A minibinder against a Mesorhizobium sulfotransferase domain

A phenylalanine sat in a loop of our target, a sulfotransferase domain-containing protein from Mesorhizobium, and the helix of a 65-residue minibinder leaned against it. Elsewhere the site offered a greasy strand and a stretch rich in arginines. The structures and outcomes here were all computed, with no binding experiment behind them.

The target: MRFILIFRDPIKRAWSHWRMETSRGRDNVPFEYAVREGRRRLSEVAINHPARRTFSYVERGFYGKQICNLFRIFDRENVLLLRSDDLRREPIATLASIASFLRVGPFTFGDEIAGAIGHQDHAQPDDTDVDYLRGLYREDIELFTKVSKLKVDDWLTSGTQDGALS

The starting binder: DDDERKLSVPVKVIFLDSPGLMIMTIDPKDNEAKEESEDDDDDDDDDKKLYNFLFRKLAKVIFSS

Backbone model:
Amino acid sequence: MRFILIFRDPIKRAWSHWRMETSRGRDNVPFEYAVREGRRRLSEVAINHPARRTFSYVERGFYGKQICNLFRIFDRENVLLLRSDDLRREPIATLASIASFLRVGPFTFGDEIAGAIGHQDHAQPDDTDVDYLRGLYREDIELFTKVSKLKVDDWLTSGTQDGALS
Amino acid sequence: DDDERKLSVPVKVIFLDSPGLMIMTIDPKDNEAKEESEDDDDDDDDDKKLYNFLFRKLAKVIFSS
Repeated sequence: MRFILIFRDPIKRAWSHWRMETSRGRDNVPFEYAVREGRRRLSEVAINHPARRTFSYVERGFYGKQICNLFRIFDRENVLLLRSDDLRREPIATLASIASFLRVGPFTFGDEIAGAIGHQDHAQPDDTDVDYLRGLYREDIELFTKVSKLKVDDWLTSGTQDGALS
Repeated sequence: DDDERKLSVPVKVIFLDSPGLMIMTIDPKDNEAKEESEDDDDDDDDDKKLYNFLFRKLAKVIFSS
């Protein structure tokens, strides 16, 4: 069995997650409350209740802990760790890495890449909430970097370098 | 004649960047790819586009003959 895991800046993940749940009517609290009160809200729902996924905005972003647990079970040579930003920004190179990892033939490309990947400008969380989340994730992302060897120096920032500016 | 290799072991692609935890499972013995999500309405259109792009590329390489 081989695994490919695709990651995103956990602050941007939490923001996207909260935006989706509020837009779908599953949550109605401000983002600042959602990220600060998440564990208390989780303690109030049953383990199989759908709200446990809904309220996990922060908890699902602790990637360092997640990949450490994964590597206790599976060999690193059977796991490829990728950033979703690399697949969006450098799809040809990223797909070549996937093909090499899977030991399959090269992917074919046509005119379909530009429109198929998707790219949207999203509102950003308030700087105060970014600072709070940076504090929560800092040690875990240091662990993630050490274990994964991915270059994620641009994570846990205000997101000032999105899109064509990079 | 193309010098393409075929997938020899099962692969699971896990989108940890997505709210819905989208999962793609490809097993060469089943001759098809399988999709999984915790909730089929949970992910935004931008995340789904990336998932569908990768799904199509992997399916073409593995099941094209």

Binder residues 10 to 17 ran along the target's strand from Arg2 to Phe7, backbone to backbone. An acidic binder loop faced the arginines, and the binder's helix covered Leu87, Leu95, Ile117 and that phenylalanine, Phe107. Each mutant was compared with the working design, the best so far. Edited residues were always the binder's, and the partners they touched were the target's.

We began with lysine in place of Arg5, which lay against Arg103 and Val104 and made a backbone hydrogen bond with Gly105. Predicted binding held. Lysine lost the packing but kept the bond, so the side chain probably contributed little. The starting binder remained the working design.

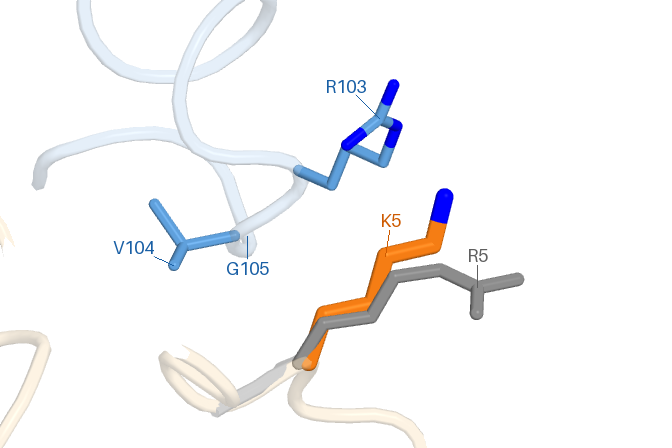
Lysine in place of Arg5 near the target's Arg103, Val104 and Gly105, with the old side chain gray, the new one orange and the target's residues blue. Only one of the repeated predictions is pictured each time, with dashes for its possible hydrogen bonds; only those that persist from model to model count as bonds in the text.

Next came tyrosine in place of Lys6, glutamine in place of Val11 and leucine in place of Pro19. Lys6 had grazed Arg103 and Val104, Val11 had nestled against Arg2, Ile4 and Leu102, and Pro19 had rested on His17 and Met20. When these went in, predicted affinity fell sharply, and the complex could not be placed reliably. Polar glutamine may have suited Val11's greasy surroundings poorly, but no edit could be singled out.

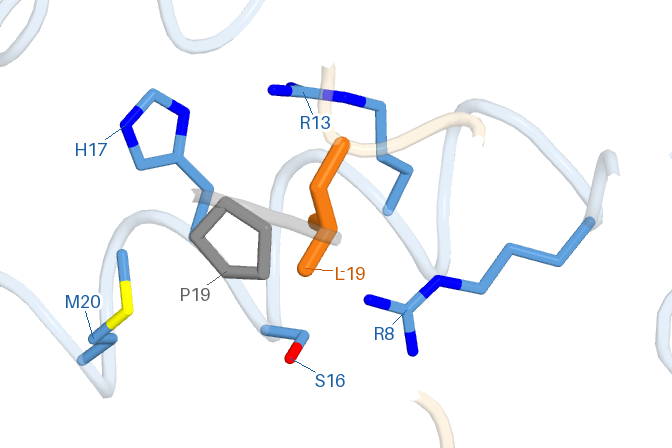
Leucine in place of Pro19, with the target's Arg13, His17 and Met20.

In the helix we tried tryptophan in place of Lys49, histidine in place of Lys60 and serine in place of Val61. Lys49 had touched Gly118, Lys60 had no regular partner, and Val61 had met Val104 and Phe107. Relative to the working design, the modelled association did not change. Tryptophan found Ala116, histidine found nothing and serine kept only Phe107, so gains and losses may have cancelled.

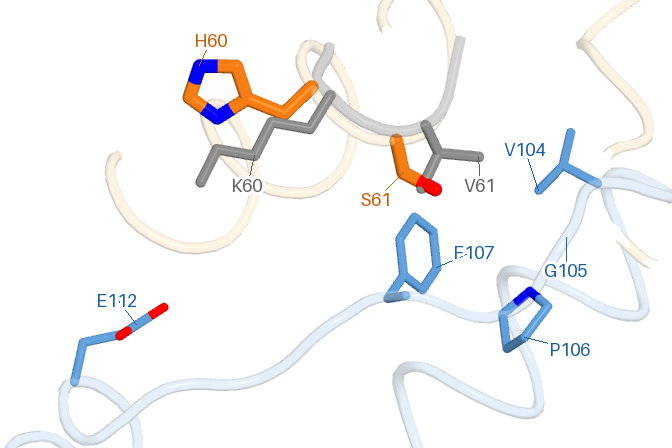
Serine in place of Val61 and histidine in place of Lys60, near the target's Val104, Phe107 and Glu112.

Then came tryptophan in place of Val9, a loop residue resting on Arg2. Predicted binding stayed level. The ring also reached Leu102 and Arg103, but covering more surface here apparently added little.

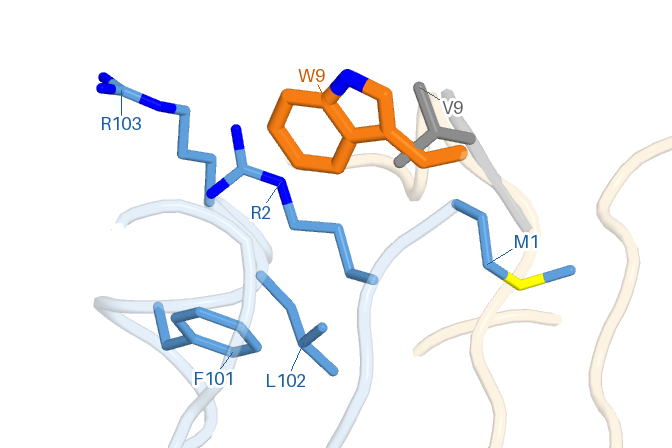
Tryptophan in place of Val9, with the target's Arg2, Leu102 and Arg103.

Another mutant had asparagine in place of Asp47, which formed salt bridges with Arg8 and Arg88 at the start of the helix. With it in the binder, predicted affinity rose. Asparagine hydrogen-bonded to Ser84 and Arg88, and the binder's Asp17 gained a backbone bond to Arg8. A neutral amide perhaps fitted better beside so many binder acids. This became the working design.

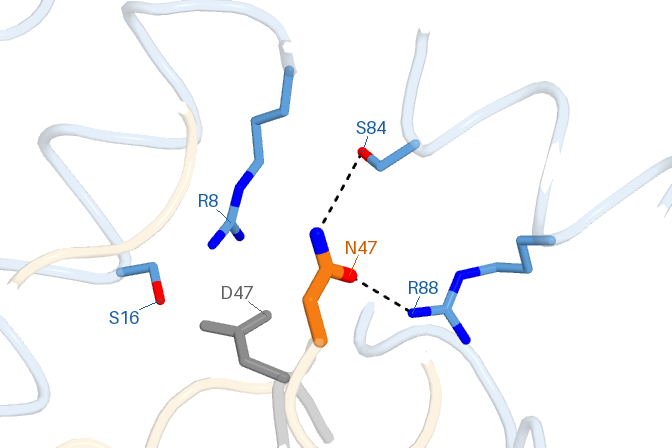
Asparagine in place of Asp47, with the target's Arg8, Ser84 and Arg88.

We then tried glutamate in place of Asp40, a loop residue without a lasting partner. Against the working design, the computed association was unaltered. Glutamate found no partner either, as might be expected of the same charge on a slightly longer arm.

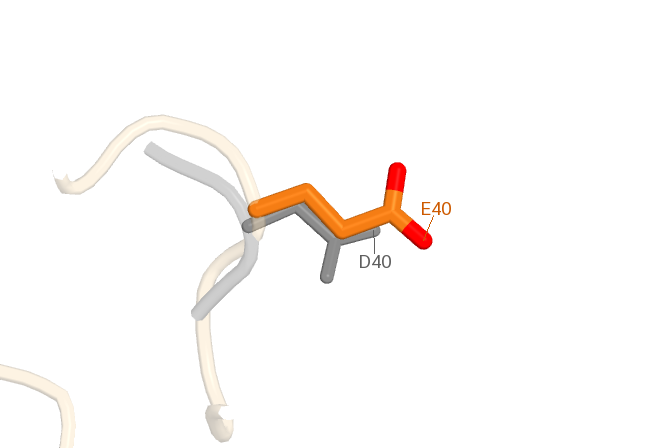
Glutamate in place of Asp40, with no target residue near enough to draw.

That edit returned alongside lysine in place of Asn31 and proline in place of Asp42. Asn31 made no steady contact, and Asp42 by now only brushed Met20. Predicted binding improved. Proline's backbone hydrogen-bonded to Arg24, while the other two positions stayed unengaged. Proline may have steadied the loop, but its effect could not be separated from the lysine's. All three edits were carried forward.

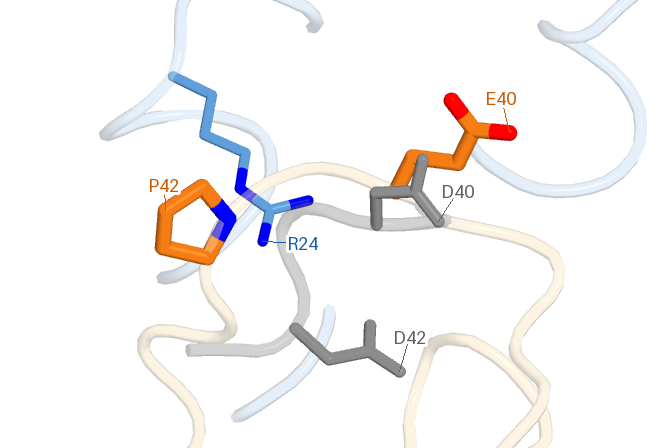
Proline in place of Asp42 and glutamate in place of Asp40, with the target's Arg24 and the old binder laid onto the new pose.

The next mutant combined proline in place of Leu16, glutamate in place of Asp46 and phenylalanine in place of Leu50. Leu16 lay on Leu5 and Phe7 and bonded to the backbone of Ile6. Asp46 held Arg8 and Arg88, and Leu50 sat among Ser84, Leu87, Arg88 and Ile117. When they went in, predicted affinity dropped steeply. Position 16 and its neighbor, the binder's Asp17, lost their bonds to Ile6, glutamate had no steady partner, and phenylalanine missed Ser84 and Ile117. Proline has no backbone NH to donate, which plausibly frayed the strand pairing, though all three edits could have contributed.

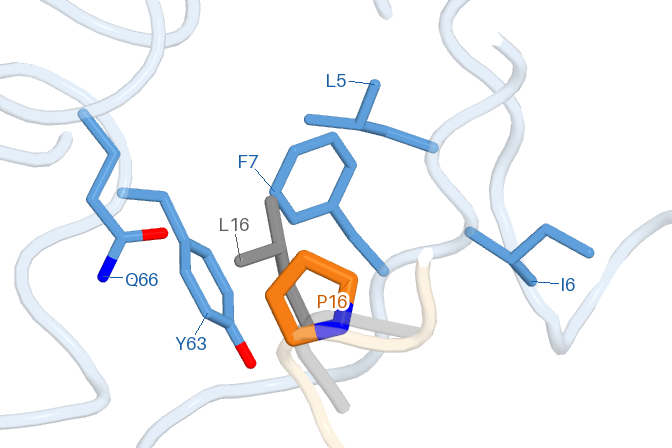
Proline in place of Leu16, with the target's Leu5, Ile6 and Phe7.

We also tried lysine in place of Leu16 alone, against that same strand. Compared with the working design, the modelled association stayed the same. Lysine preserved the packing and backbone bonds and added a hydrogen bond to Gln66. Its long carbon stem presumably stood in for leucine.

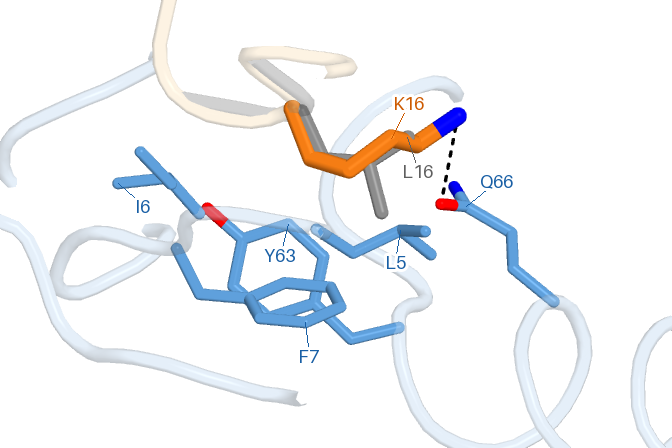
Lysine in place of Leu16, with the target's Leu5, Phe7 and Gln66.

Then came glutamate in place of Arg5, which now touched Gly105 and bonded to its backbone. Predicted binding held. Both contacts survived the charge reversal, which, like the earlier lysine, suggested that the side chain mattered little.

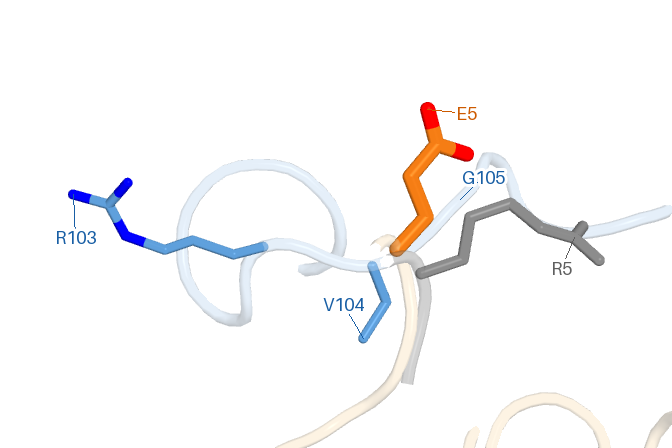
Glutamate in place of Arg5, with the target's Arg103, Val104 and Gly105.

We turned to glutamate in place of Asp17, which lay along Ile6, Phe7 and Arg8 and hydrogen-bonded to Ser84. With this edit, predicted affinity stayed where it was. Glutamate kept the backbone bonds and traded Ser84 for a salt bridge with Arg8, apparently an even exchange.

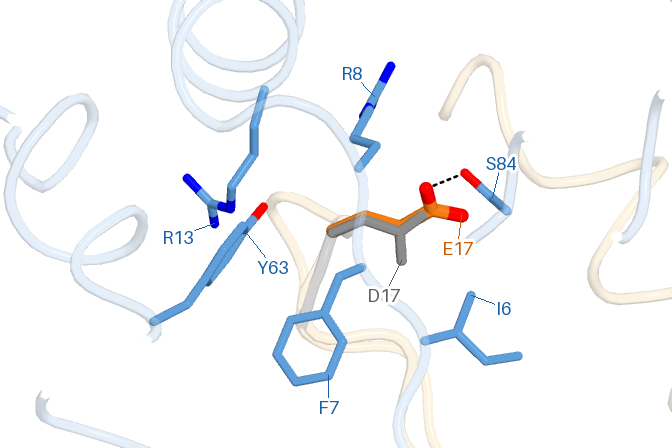
Glutamate in place of Asp17, with the target's Ile6, Arg8 and Ser84.

Another mutant carried aspartate in place of Gly20, arginine in place of Leu50 and leucine in place of Phe53. Gly20 had skimmed Arg53, Leu50 had occupied its patch by Leu87, and Phe53 had covered Leu95, Ile113 and Ile117. Relative to the working design, the predicted association weakened greatly. Arginine left Leu87 for Ala116 and Ile117, leucine touched only Ala116, and aspartate grazed Arg60. A charge and a smaller side chain probably unseated the helix from its hydrophobic bed, though none of these edits was tested alone.

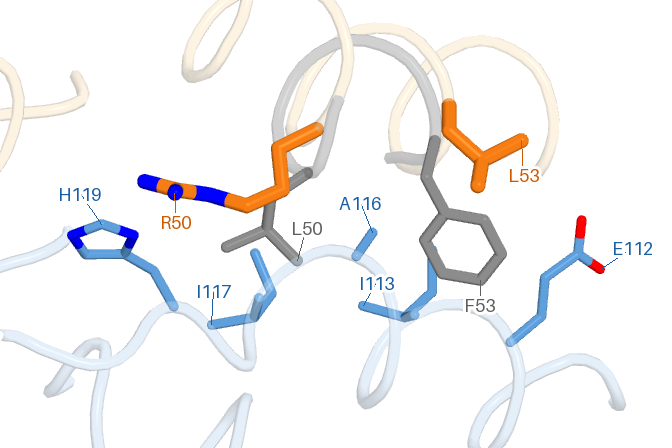
Arginine in place of Leu50 and leucine in place of Phe53, with the target's Ile113, Ala116 and Ile117 and the old binder laid onto the new pose.

Next was lysine in place of Val61, which leaned on Val104 and Phe107. Predicted binding improved. Lysine kept both contacts and hydrogen-bonded to the backbone of Pro106. It likely laid its stem on the hydrophobic surface while its amine reached a carbonyl, a combination that valine and the earlier serine had not managed. This became the working design.

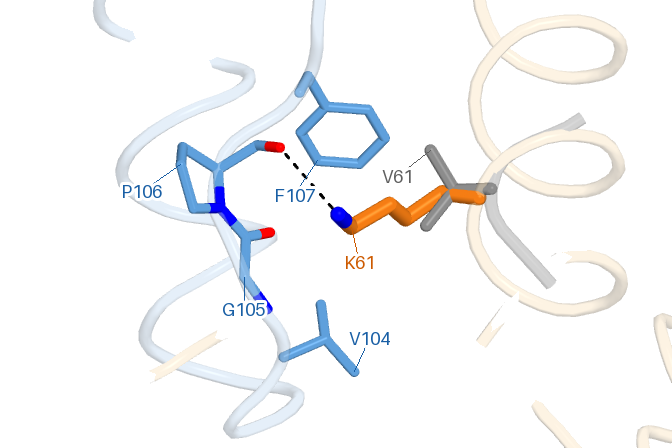
Lysine in place of Val61, with the target's Val104, Pro106 and Phe107.

We then tried proline in place of Lys49, which by now rested on Ile117. With it in the binder, computed affinity held. Proline hardly reached Ile117, so that contact seemed dispensable, and a helix often accepts proline near its start.

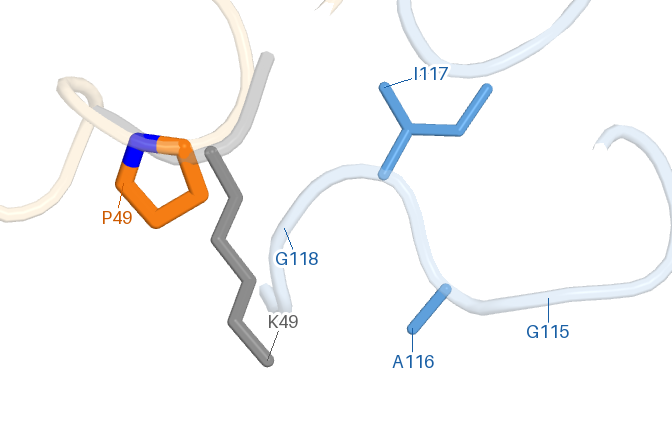
Proline in place of Lys49, with the target's Ala116, Ile117 and Gly118.

Near the binder's N-terminus came tyrosine in place of Glu4, which had no steady partner. Against the working design, the modelled association did not shift. The ring settled on Val104, Gly105 and Pro106 while the binder's Leu7 left Leu102, so one contact may simply have displaced another.

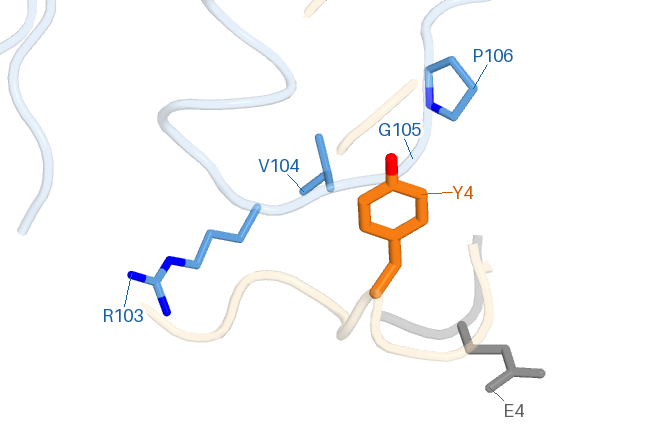
Tyrosine in place of Glu4, with the target's Val104, Gly105 and Pro106 and the old binder laid onto the new pose.

Back in the helix we put leucine in place of Lys57, which lay across Leu95 and Phe107 and hydrogen-bonded to the backbone of Thr108. Predicted binding was unchanged. Leucine kept the packing, lost the bond and added Phe109, suggesting that either side chain supplied enough hydrocarbon.

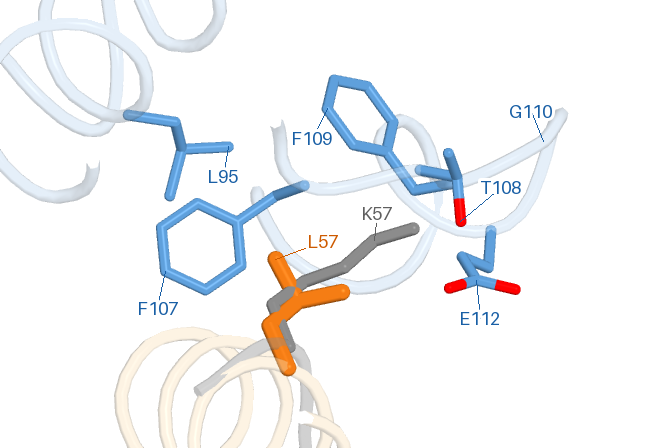
Leucine in place of Lys57, with the target's Leu95, Phe107, Thr108 and Phe109.

Then came valine in place of Pro19, which sat on His17 and Met20 with a backbone bond to Arg60. When it went in, predicted affinity held. Valine reproduced those contacts, so the proline ring itself seemed unnecessary.

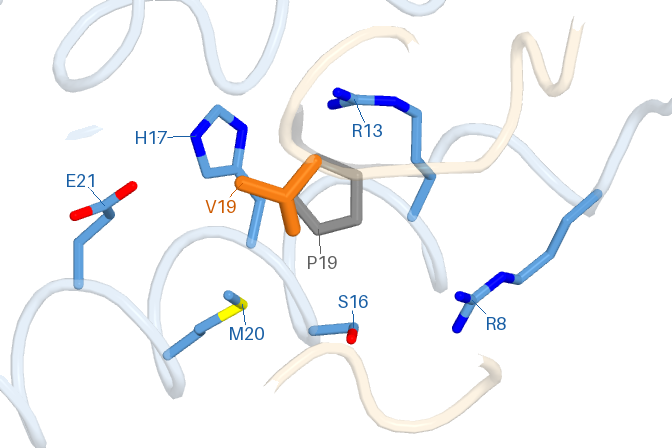
Valine in place of Pro19, with the target's Arg13, His17 and Met20.

A further mutant had aspartate in place of Pro10, tyrosine in place of Leu16 and lysine in place of Ser18. Pro10 had touched Met1 and paired with Arg2, Leu16 had lain on Leu5 and Phe7, and both Leu16 and Ser18 had backbone bonds to Arg13. Relative to the working design, the predicted association weakened. Yet those contacts all survived, and tyrosine added Tyr63 and Gln66. Apart from small losses elsewhere, the contacts offered no explanation.

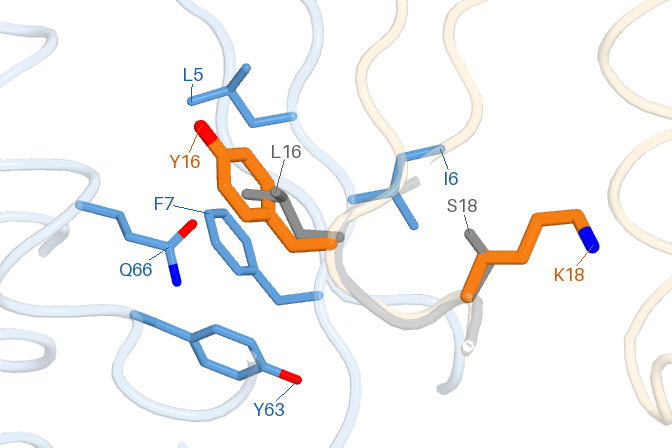
Tyrosine in place of Leu16 and lysine in place of Ser18, with the target's Leu5, Phe7, Tyr63 and Gln66.

The best design overall therefore carried lysine in place of Asn31, glutamate in place of Asp40, proline in place of Asp42, asparagine in place of Asp47 and lysine in place of Val61. It was predicted to bind far better than the starting binder, with a confidently modelled interface.

Its sequence: DDDERKLSVPVKVIFLDSPGLMIMTIDPKDKEAKEESEDEDPDDDDNKKLYNFLFRKLAKKIFSS

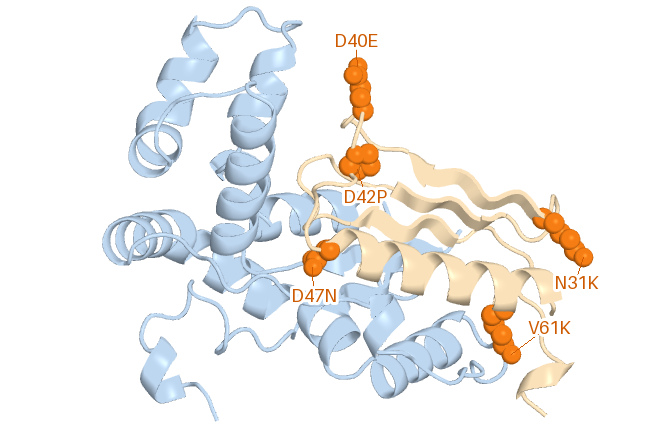
The whole final complex, with the target pale blue, the binder pale orange and the side chains that differ from the start as orange spheres.

So what did this target want? The predictions favored unbroken backbone pairing between binder residues 10 to 17 and the target's strand, with hydrophobic side chains at 11 and 13 to 15, leucine or lysine at 16, and an acid at 17. On the helix, they favored keeping Leu50 and Phe53 on the patch formed by the target's Leu87, Leu95 and Ile117. Position 57 took lysine or leucine against the target's Phe107, and position 61 did best with lysine. Acids in the binder's loop met the target's arginines, but position 47 preferred a neutral amide.

Extra bulk at binder positions 4 and 9 brought no predicted gain. The edits to avoid, with the caveat that each came in company, were a polar residue at 11, proline at 16, a charged or aromatic residue at 50, and a smaller side chain at 53.